# Editing a minibinder against an archaeal PIN domain-containing protein

Target sequence: MKYSLDTNVIISHLKADKFSDDTDRFFAWVRGFGYEMYIADVVYAELYTGVYLSQNPALEEERIEKFLFVNNIGVRYSSPGIARRAGELYAEHLLKNRKRVFKRILPDFIIGAYAEHYGHIFVTWNPSDYNINIPVRTPAEVMG

Starting binder: GEKERIELFSRLAEMLYQGKVDLEPFSTEELKLIAENAEINLKNTEEERGYVDPRWAEKMYKYMSKLLRDARAILARRGA

A model of the two together, with the target as the first chain:
Amino acid sequence: MKYSLDTNVIISHLKADKFSDDTDRFFAWVRGFGYEMYIADVVYAELYTGVYLSQNPALEEERIEKFLFVNNIGVRYSSPGIARRAGELYAEHLLKNRKRVFKRILPDFIIGAYAEHYGHIFVTWNPSDYNINIPVRTPAEVMG
Amino acid sequence: GEKERIELFSRLAEMLYQGKVDLEPFSTEELKLIAENAEINLKNTEEERGYVDPRWAEKMYKYMSKLLRDARAILARRGA
């Protein structure tokens, strides 16, 4: 099994939010069965945004890199196919939501396009936010 | 079963967080599972080369190779 992670799954662990117990069980479950976890380079960029906004960037970088390593989370590269698909998904969102004041932004559609392109199960705490041609699950739903 | 497997790999992850992995405390059966998991992760890492950050792939390869080698050495010493 191969999983692609939304930023909010990693943030759930890092900030110990209300979902963190289920999030941490998901990471333990993946480790226990040798399943694979990946993040898009844009998710990696979002994590590093948090690093550079923190009070101690060196310490926060160490914390994030150790978390990625201990949990076997690999960073995947973009490709032209991912970029074109992300643009399609984003345009669909903008057209459906042109009346809304607050719209989602392009990085979310890049993350979804990554998971779809590689045929991963996409793991997020906001599954209704994604309209892609692969399974989209919460950490709890993946475990059953 | 599943619970025991999750607990085993959570113990291993905690050792890695602490900066040192010592395989001697693990039972023979646990070491067989650790070796099996390391083999799977090595195969997965090699299949993903060219698609992932090469720094991550090299760190994972080095770690899992050592884990597999150390687990096998202890198993051999125990006659397993």

All structures and binding changes came from a model's prediction and assessment of each interface, not from measurement.

## R5→P

Binder R5, in helix 1, lay against target G32 and F33 and hydrogen-bonded to the G32 backbone. Proline left the predicted hold looser than that of the parent sequence (the best design so far, here the start). P5 kept only the G32 packing, and probably also strained the helix.

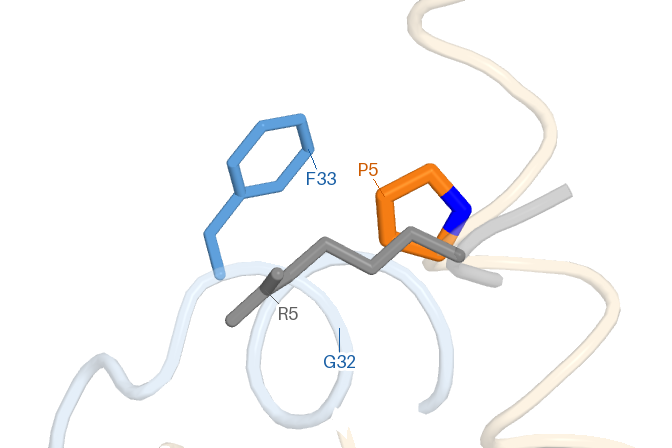
R5→P beside target G32 and F33, with the old side chain gray, the new orange and target residues blue. Only one of the repeated predictions is pictured each time, with dashes for its possible hydrogen bonds; only those that persist from model to model count as bonds in the text.

## P54→F and M60→H

In binder helix 3, P54 grazed target Y77, and M60 rested on target F69 and N72. This form was predicted to perform on a par with the parent sequence and was set aside. F54 remained peripheral, while H60 traded F69 packing for a hydrogen bond to N72, perhaps an even exchange.

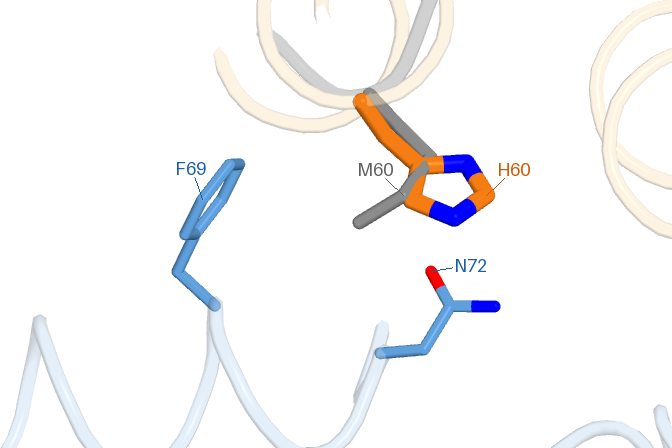
M60→H beside target F69 and N72.

## N44→L

Binder N44, in helix 2, lay against target E36. The model estimated that leucine greatly diminished binding. No reliable pose emerged, so the cause was uncertain, although a hydrocarbon may suit that acidic neighbor poorly.

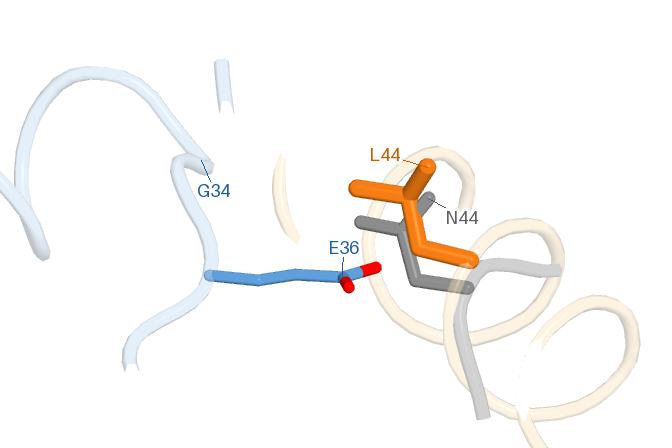
N44→L beside target G34 and E36.

## M60→Q

Binder M60, which touched target F69 and N72, became glutamine. The predicted hold tightened, and this variant became the parent sequence. Q60 kept both contacts and hydrogen-bonded to the F69 backbone, while binder N37 bonded to the target G34 backbone. Histidine had also brought that N37 bond, so glutamine's advantage probably lay in adding polarity without abandoning F69.

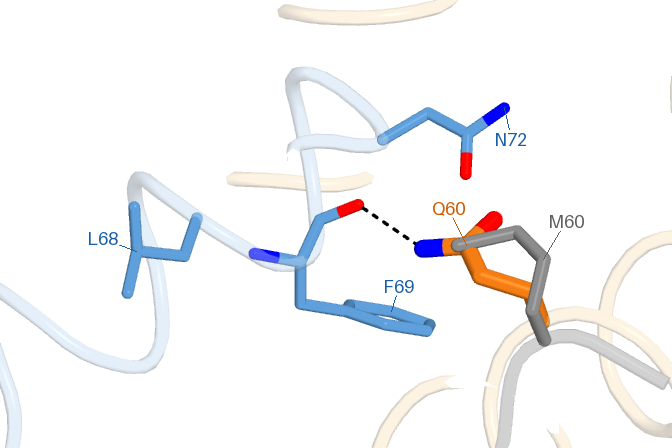
M60→Q beside target L68, F69 and N72.

## L16→R, G19→N and W56→L

Binder L16 touched target F69 and V70, loop residue G19 grazed target K66, and W56 covered target N72 to G74, bonding to the I73 backbone. This form was predicted to outperform the parent sequence, and all three edits were kept.

R16 preserved the packing and added hydrogen bonds to target K66, N72 and the F69 and V70 backbones, as arginine's long stem and polar tip allow. N19 bonded to K66, L56 met target L68, and binder R55 gained a salt bridge to target E65. The richer polar network probably helped, but no edit was isolated.

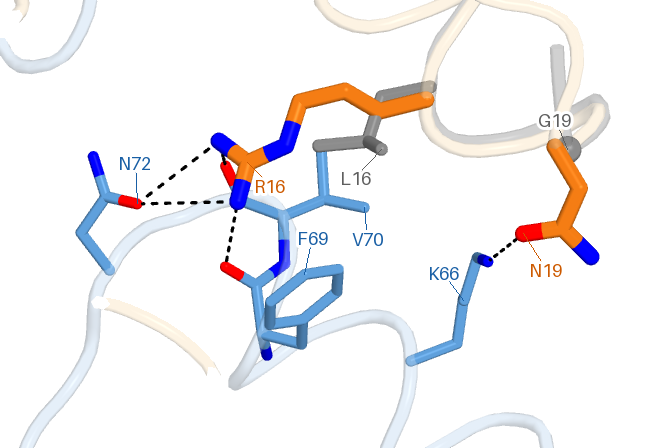
L16→R and G19→N beside target K66, F69, V70 and N72.

## E48→Y, L56→Q and Q60→R

Binder E48 formed salt bridges with target K2 and R76, L56 touched target L68, and Q60 engaged target F69 and N72. The model estimated a large loss of binding. Each new residue made a hydrogen bond, but these apparently could not replace the two salt bridges and the packing against L68 and F69.

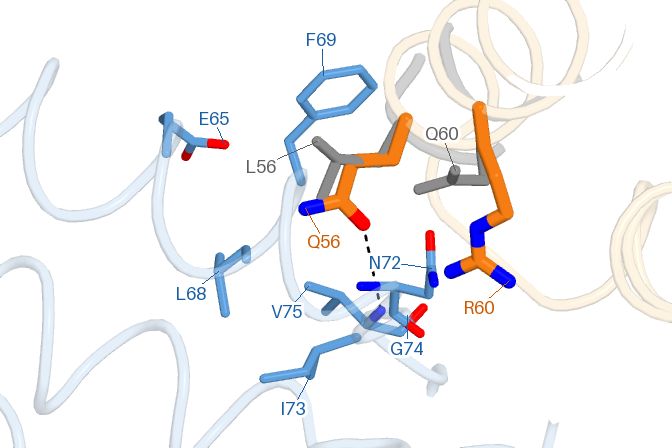
Q60→R and L56→Q beside target L68, F69, N72 and V75.

## A13→R and Q60→L

Binder A13 sat against target R31, and Q60 bonded to target F69 and N72. The edits left the predicted hold far looser. R13 bonded to target N71 but brought positive charge near R31, and L60 retained only N72 packing. Repulsion, lost bonds or both could have been responsible.

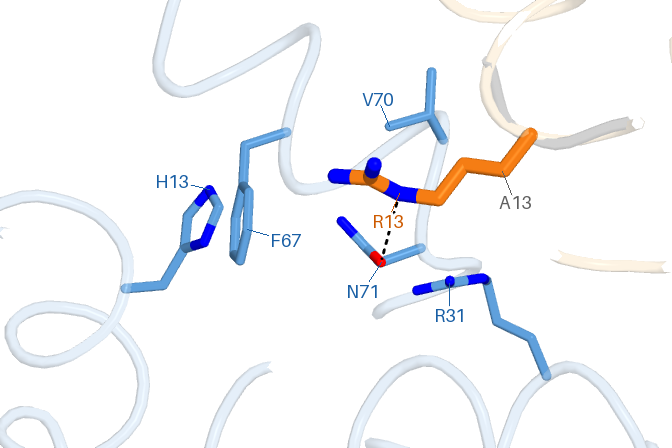
A13→R beside target R31, V70 and N71.

## E2→L, R16→P and G50→K

Binder E2 touched target F33, R16 bonded around target F69, and G50 grazed target Y77. This form was predicted to perform far worse than the parent sequence. L2 still met F33, but P16 and K50 made no stable contact. Losing arginine's network and placing proline in helix 1 were plausible causes.

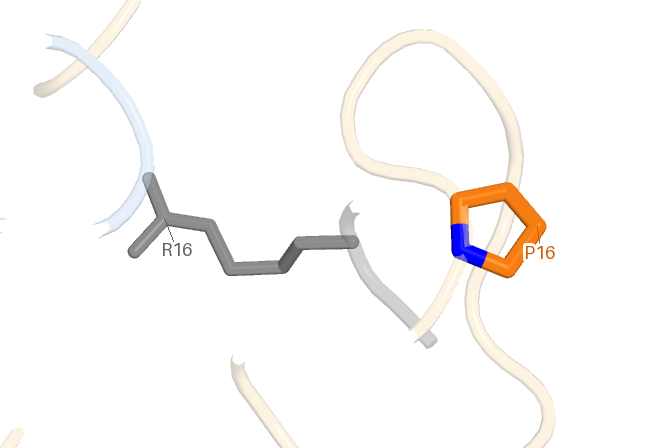
R16→P, with the old binder superimposed on the new pose.

## I40→L, N41→S and P54→E

Binder I40 and P54 grazed target G34 and Y77, respectively, and N41 bonded to target N72. The model estimated essentially unchanged binding, and the parent sequence stayed. L40 settled against G34, possibly offsetting the bond that S41 lacked, while E54 found no lasting partner.

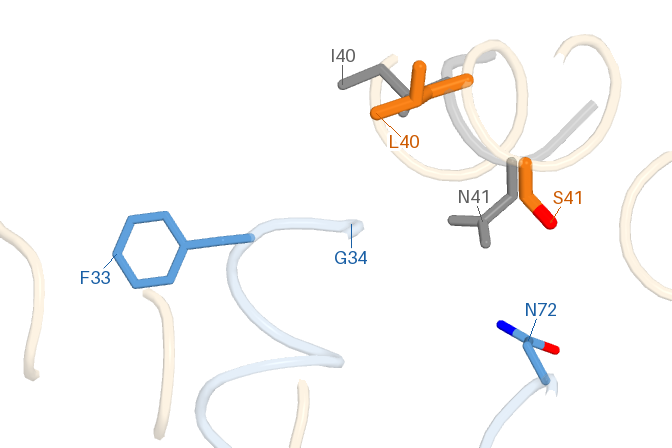
N41→S and I40→L beside target F33, G34 and N72.

## F9→L

Binder F9 lay across target R31 and G32. Leucine loosened the predicted hold. L9 reached only G32, suggesting that the broad ring was needed to cover R31. Farther away, binder Y51 lost its backbone bond to target Y77.

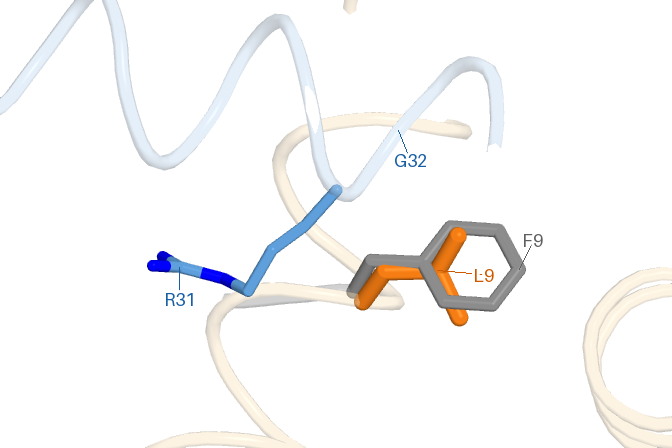
F9→L beside target R31 and G32.

## R5→H, Y17→D and K59→N

Binder R5 engaged target G32 and F33, Y17 contacted target K66, V70 and N71, and K59 touched target F69. In the prediction, this form fell far below the parent sequence. It could not be placed reliably, so no particular contact explained the loss.

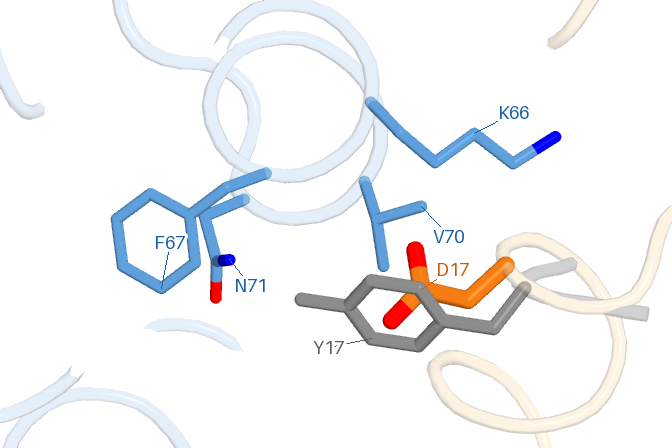
Y17→D, superimposed on the earlier pose, beside target K66, V70 and N71.

## F9→D, V52→S and D53→Q

Binder F9 covered target R31 and G32. In the binder loop, V52 touched target Y38 and V75, and D53 paired backbones with V75. The model estimated that the edits sharply diminished binding. No dependable pose remained, perhaps because two separate patches had lost hydrophobic side chains.

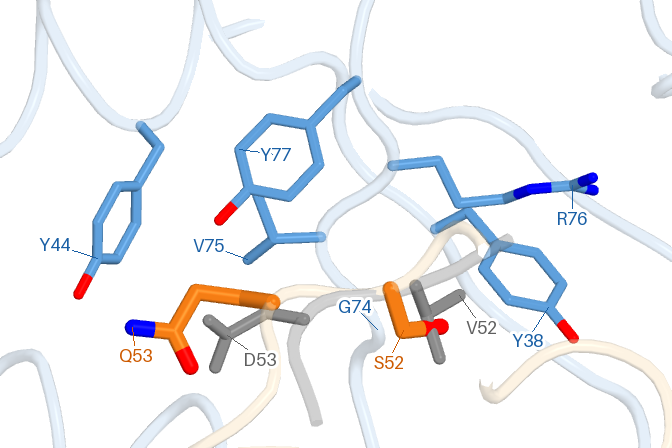
V52→S and D53→Q beside target Y38, V75 and Y77.

## Y17→D

Binder Y17 rested on target K66 and V70 and bonded to target N71. Aspartate alone left the predicted hold about as it was, and was not kept. D17 made only a backbone bond to K66. The ring thus seemed dispensable, implicating R5→H, K59→N or the combination in the earlier loss.

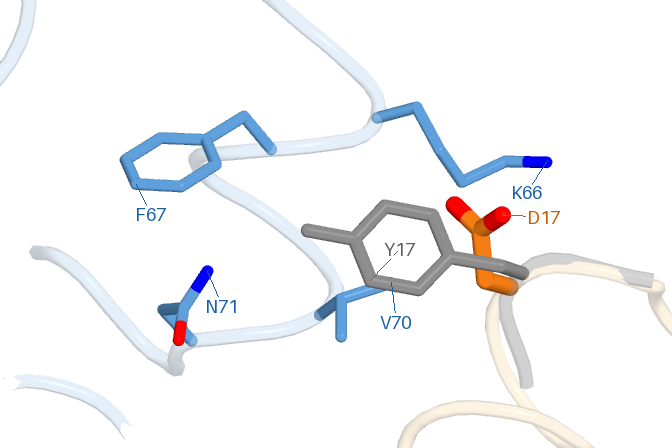
Y17→D beside target K66, V70 and N71.

## R55→L

Binder R55 formed a salt bridge with target E65. The leucine form was predicted to perform worse than the parent sequence. L55 had no stable partner, suggesting that the charge pair had been useful.

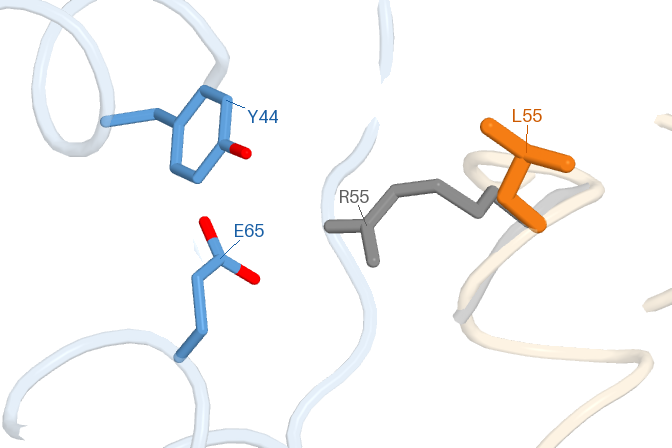
R55→L beside target Y44 and E65.

## N37→A and K59→E

Binder N37 bonded to the target R31 backbone, and K59 leaned on target F69. The model estimated much weaker binding. A37 lost the bond, while E59 still touched F69. The missing bond or the charge reversal may have mattered, but their effects were not separated.

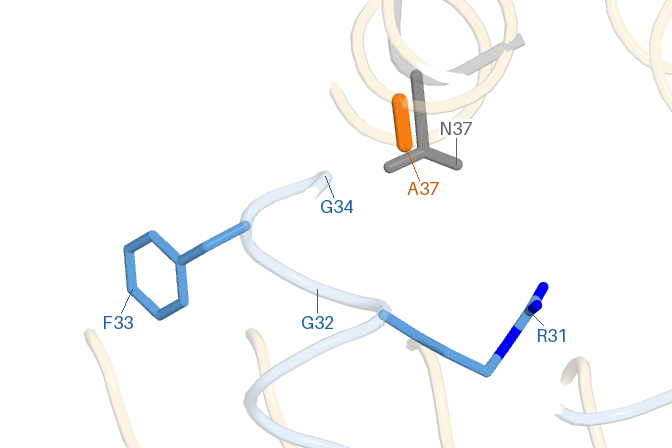
N37→A beside target R31 to G34.

## Y17→L and Q60→S

Binder Y17 contacted target K66, V70 and N71, while Q60 bonded to target F69 and N72. The edits loosened the predicted hold. L17 kept only V70, and S60 scarcely reached its neighbors. Since position 17 had tolerated aspartate, the short serine was the likelier cause.

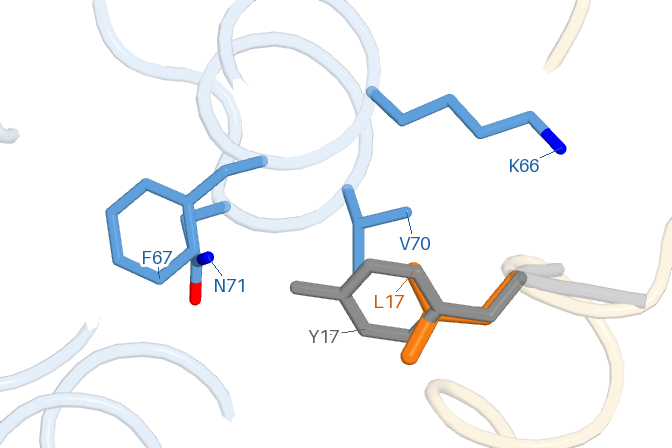
Y17→L beside target K66, V70 and N71.

## N41→H and M64→N

Binder N41 bonded to target N72, which binder M64 only grazed. This form was predicted to perform better and became the parent sequence. H41 kept the bond and added packing against target G34 and N72, while N64 supplied another bond to N72. Enclosing that amide from two helices probably helped, though neither edit was tested alone.

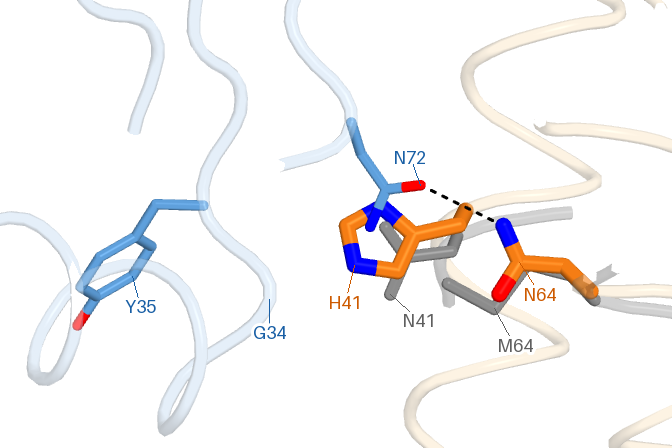
N41→H and M64→N beside target G34, Y35 and N72.

## Y17→K, H41→N and Q60→S

Binder Y17 touched target K66 and V70. Binder H41 and Q60 flanked target N72, with Q60 now bonding to the target L68 and I73 backbones. The model estimated greatly diminished binding. K17 lost V70, and N41 and S60 barely reached N72, suggesting that smaller side chains left this region underfilled.

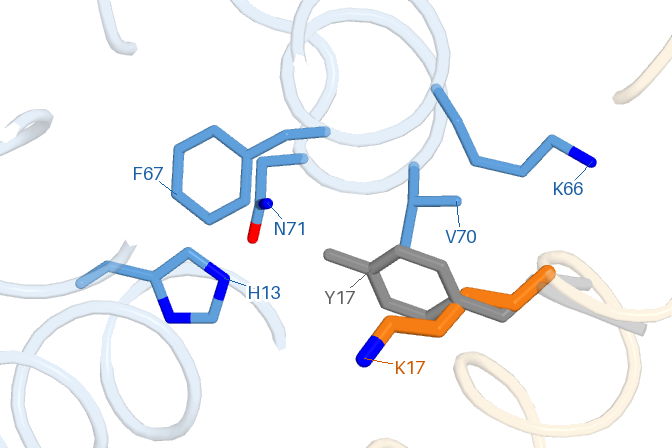
Y17→K beside target K66, V70 and N71.

## What this target wants from a binder

The best design carried L16→R, G19→N, N41→H, W56→L, M60→Q and M64→N, and was predicted to bind far better than the start.

Final binder: GEKERIELFSRLAEMRYQNKVDLEPFSTEELKLIAENAEIHLKNTEEERGYVDPRLAEKQYKYNSKLLRDARAILARRGA

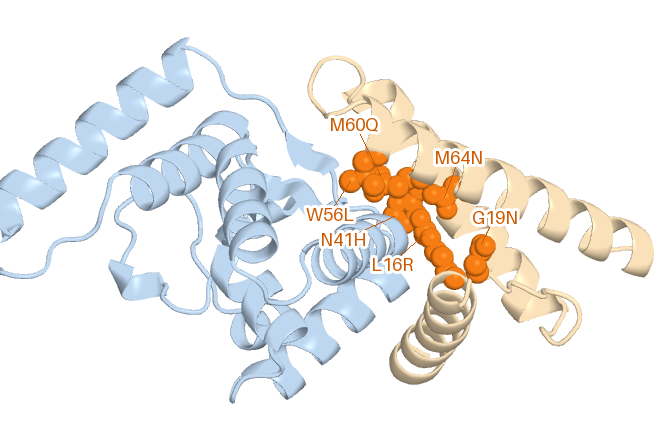
The final complex, with the target pale blue, the binder pale orange and changed side chains as orange spheres.

Around target F69 and N72, the predictions favored side chains that both packed and hydrogen-bonded. Binder Q60 was the clearest case, while R16, H41 and the bonding partner N64 arrived in combinations. Single edits also supported arginine at binder position 5 and an aromatic ring at 9 against target R31 to F33, a polar residue at 44 beside target E36, and a positive charge at 55, although its salt bridge was absent from the final model. Combined edits suggested keeping binder A13 small, E48 acidic, V52 hydrophobic, and N37 and K59 unchanged. Binder positions 17 and 54 appeared more tolerant.

The predictions disfavored variants with proline in helix 1, positive charge at 13 beside target R31, or serine, leucine or arginine at 60. New hydrogen bonds alone did not ensure a predicted gain, and seemed most useful where packing was preserved.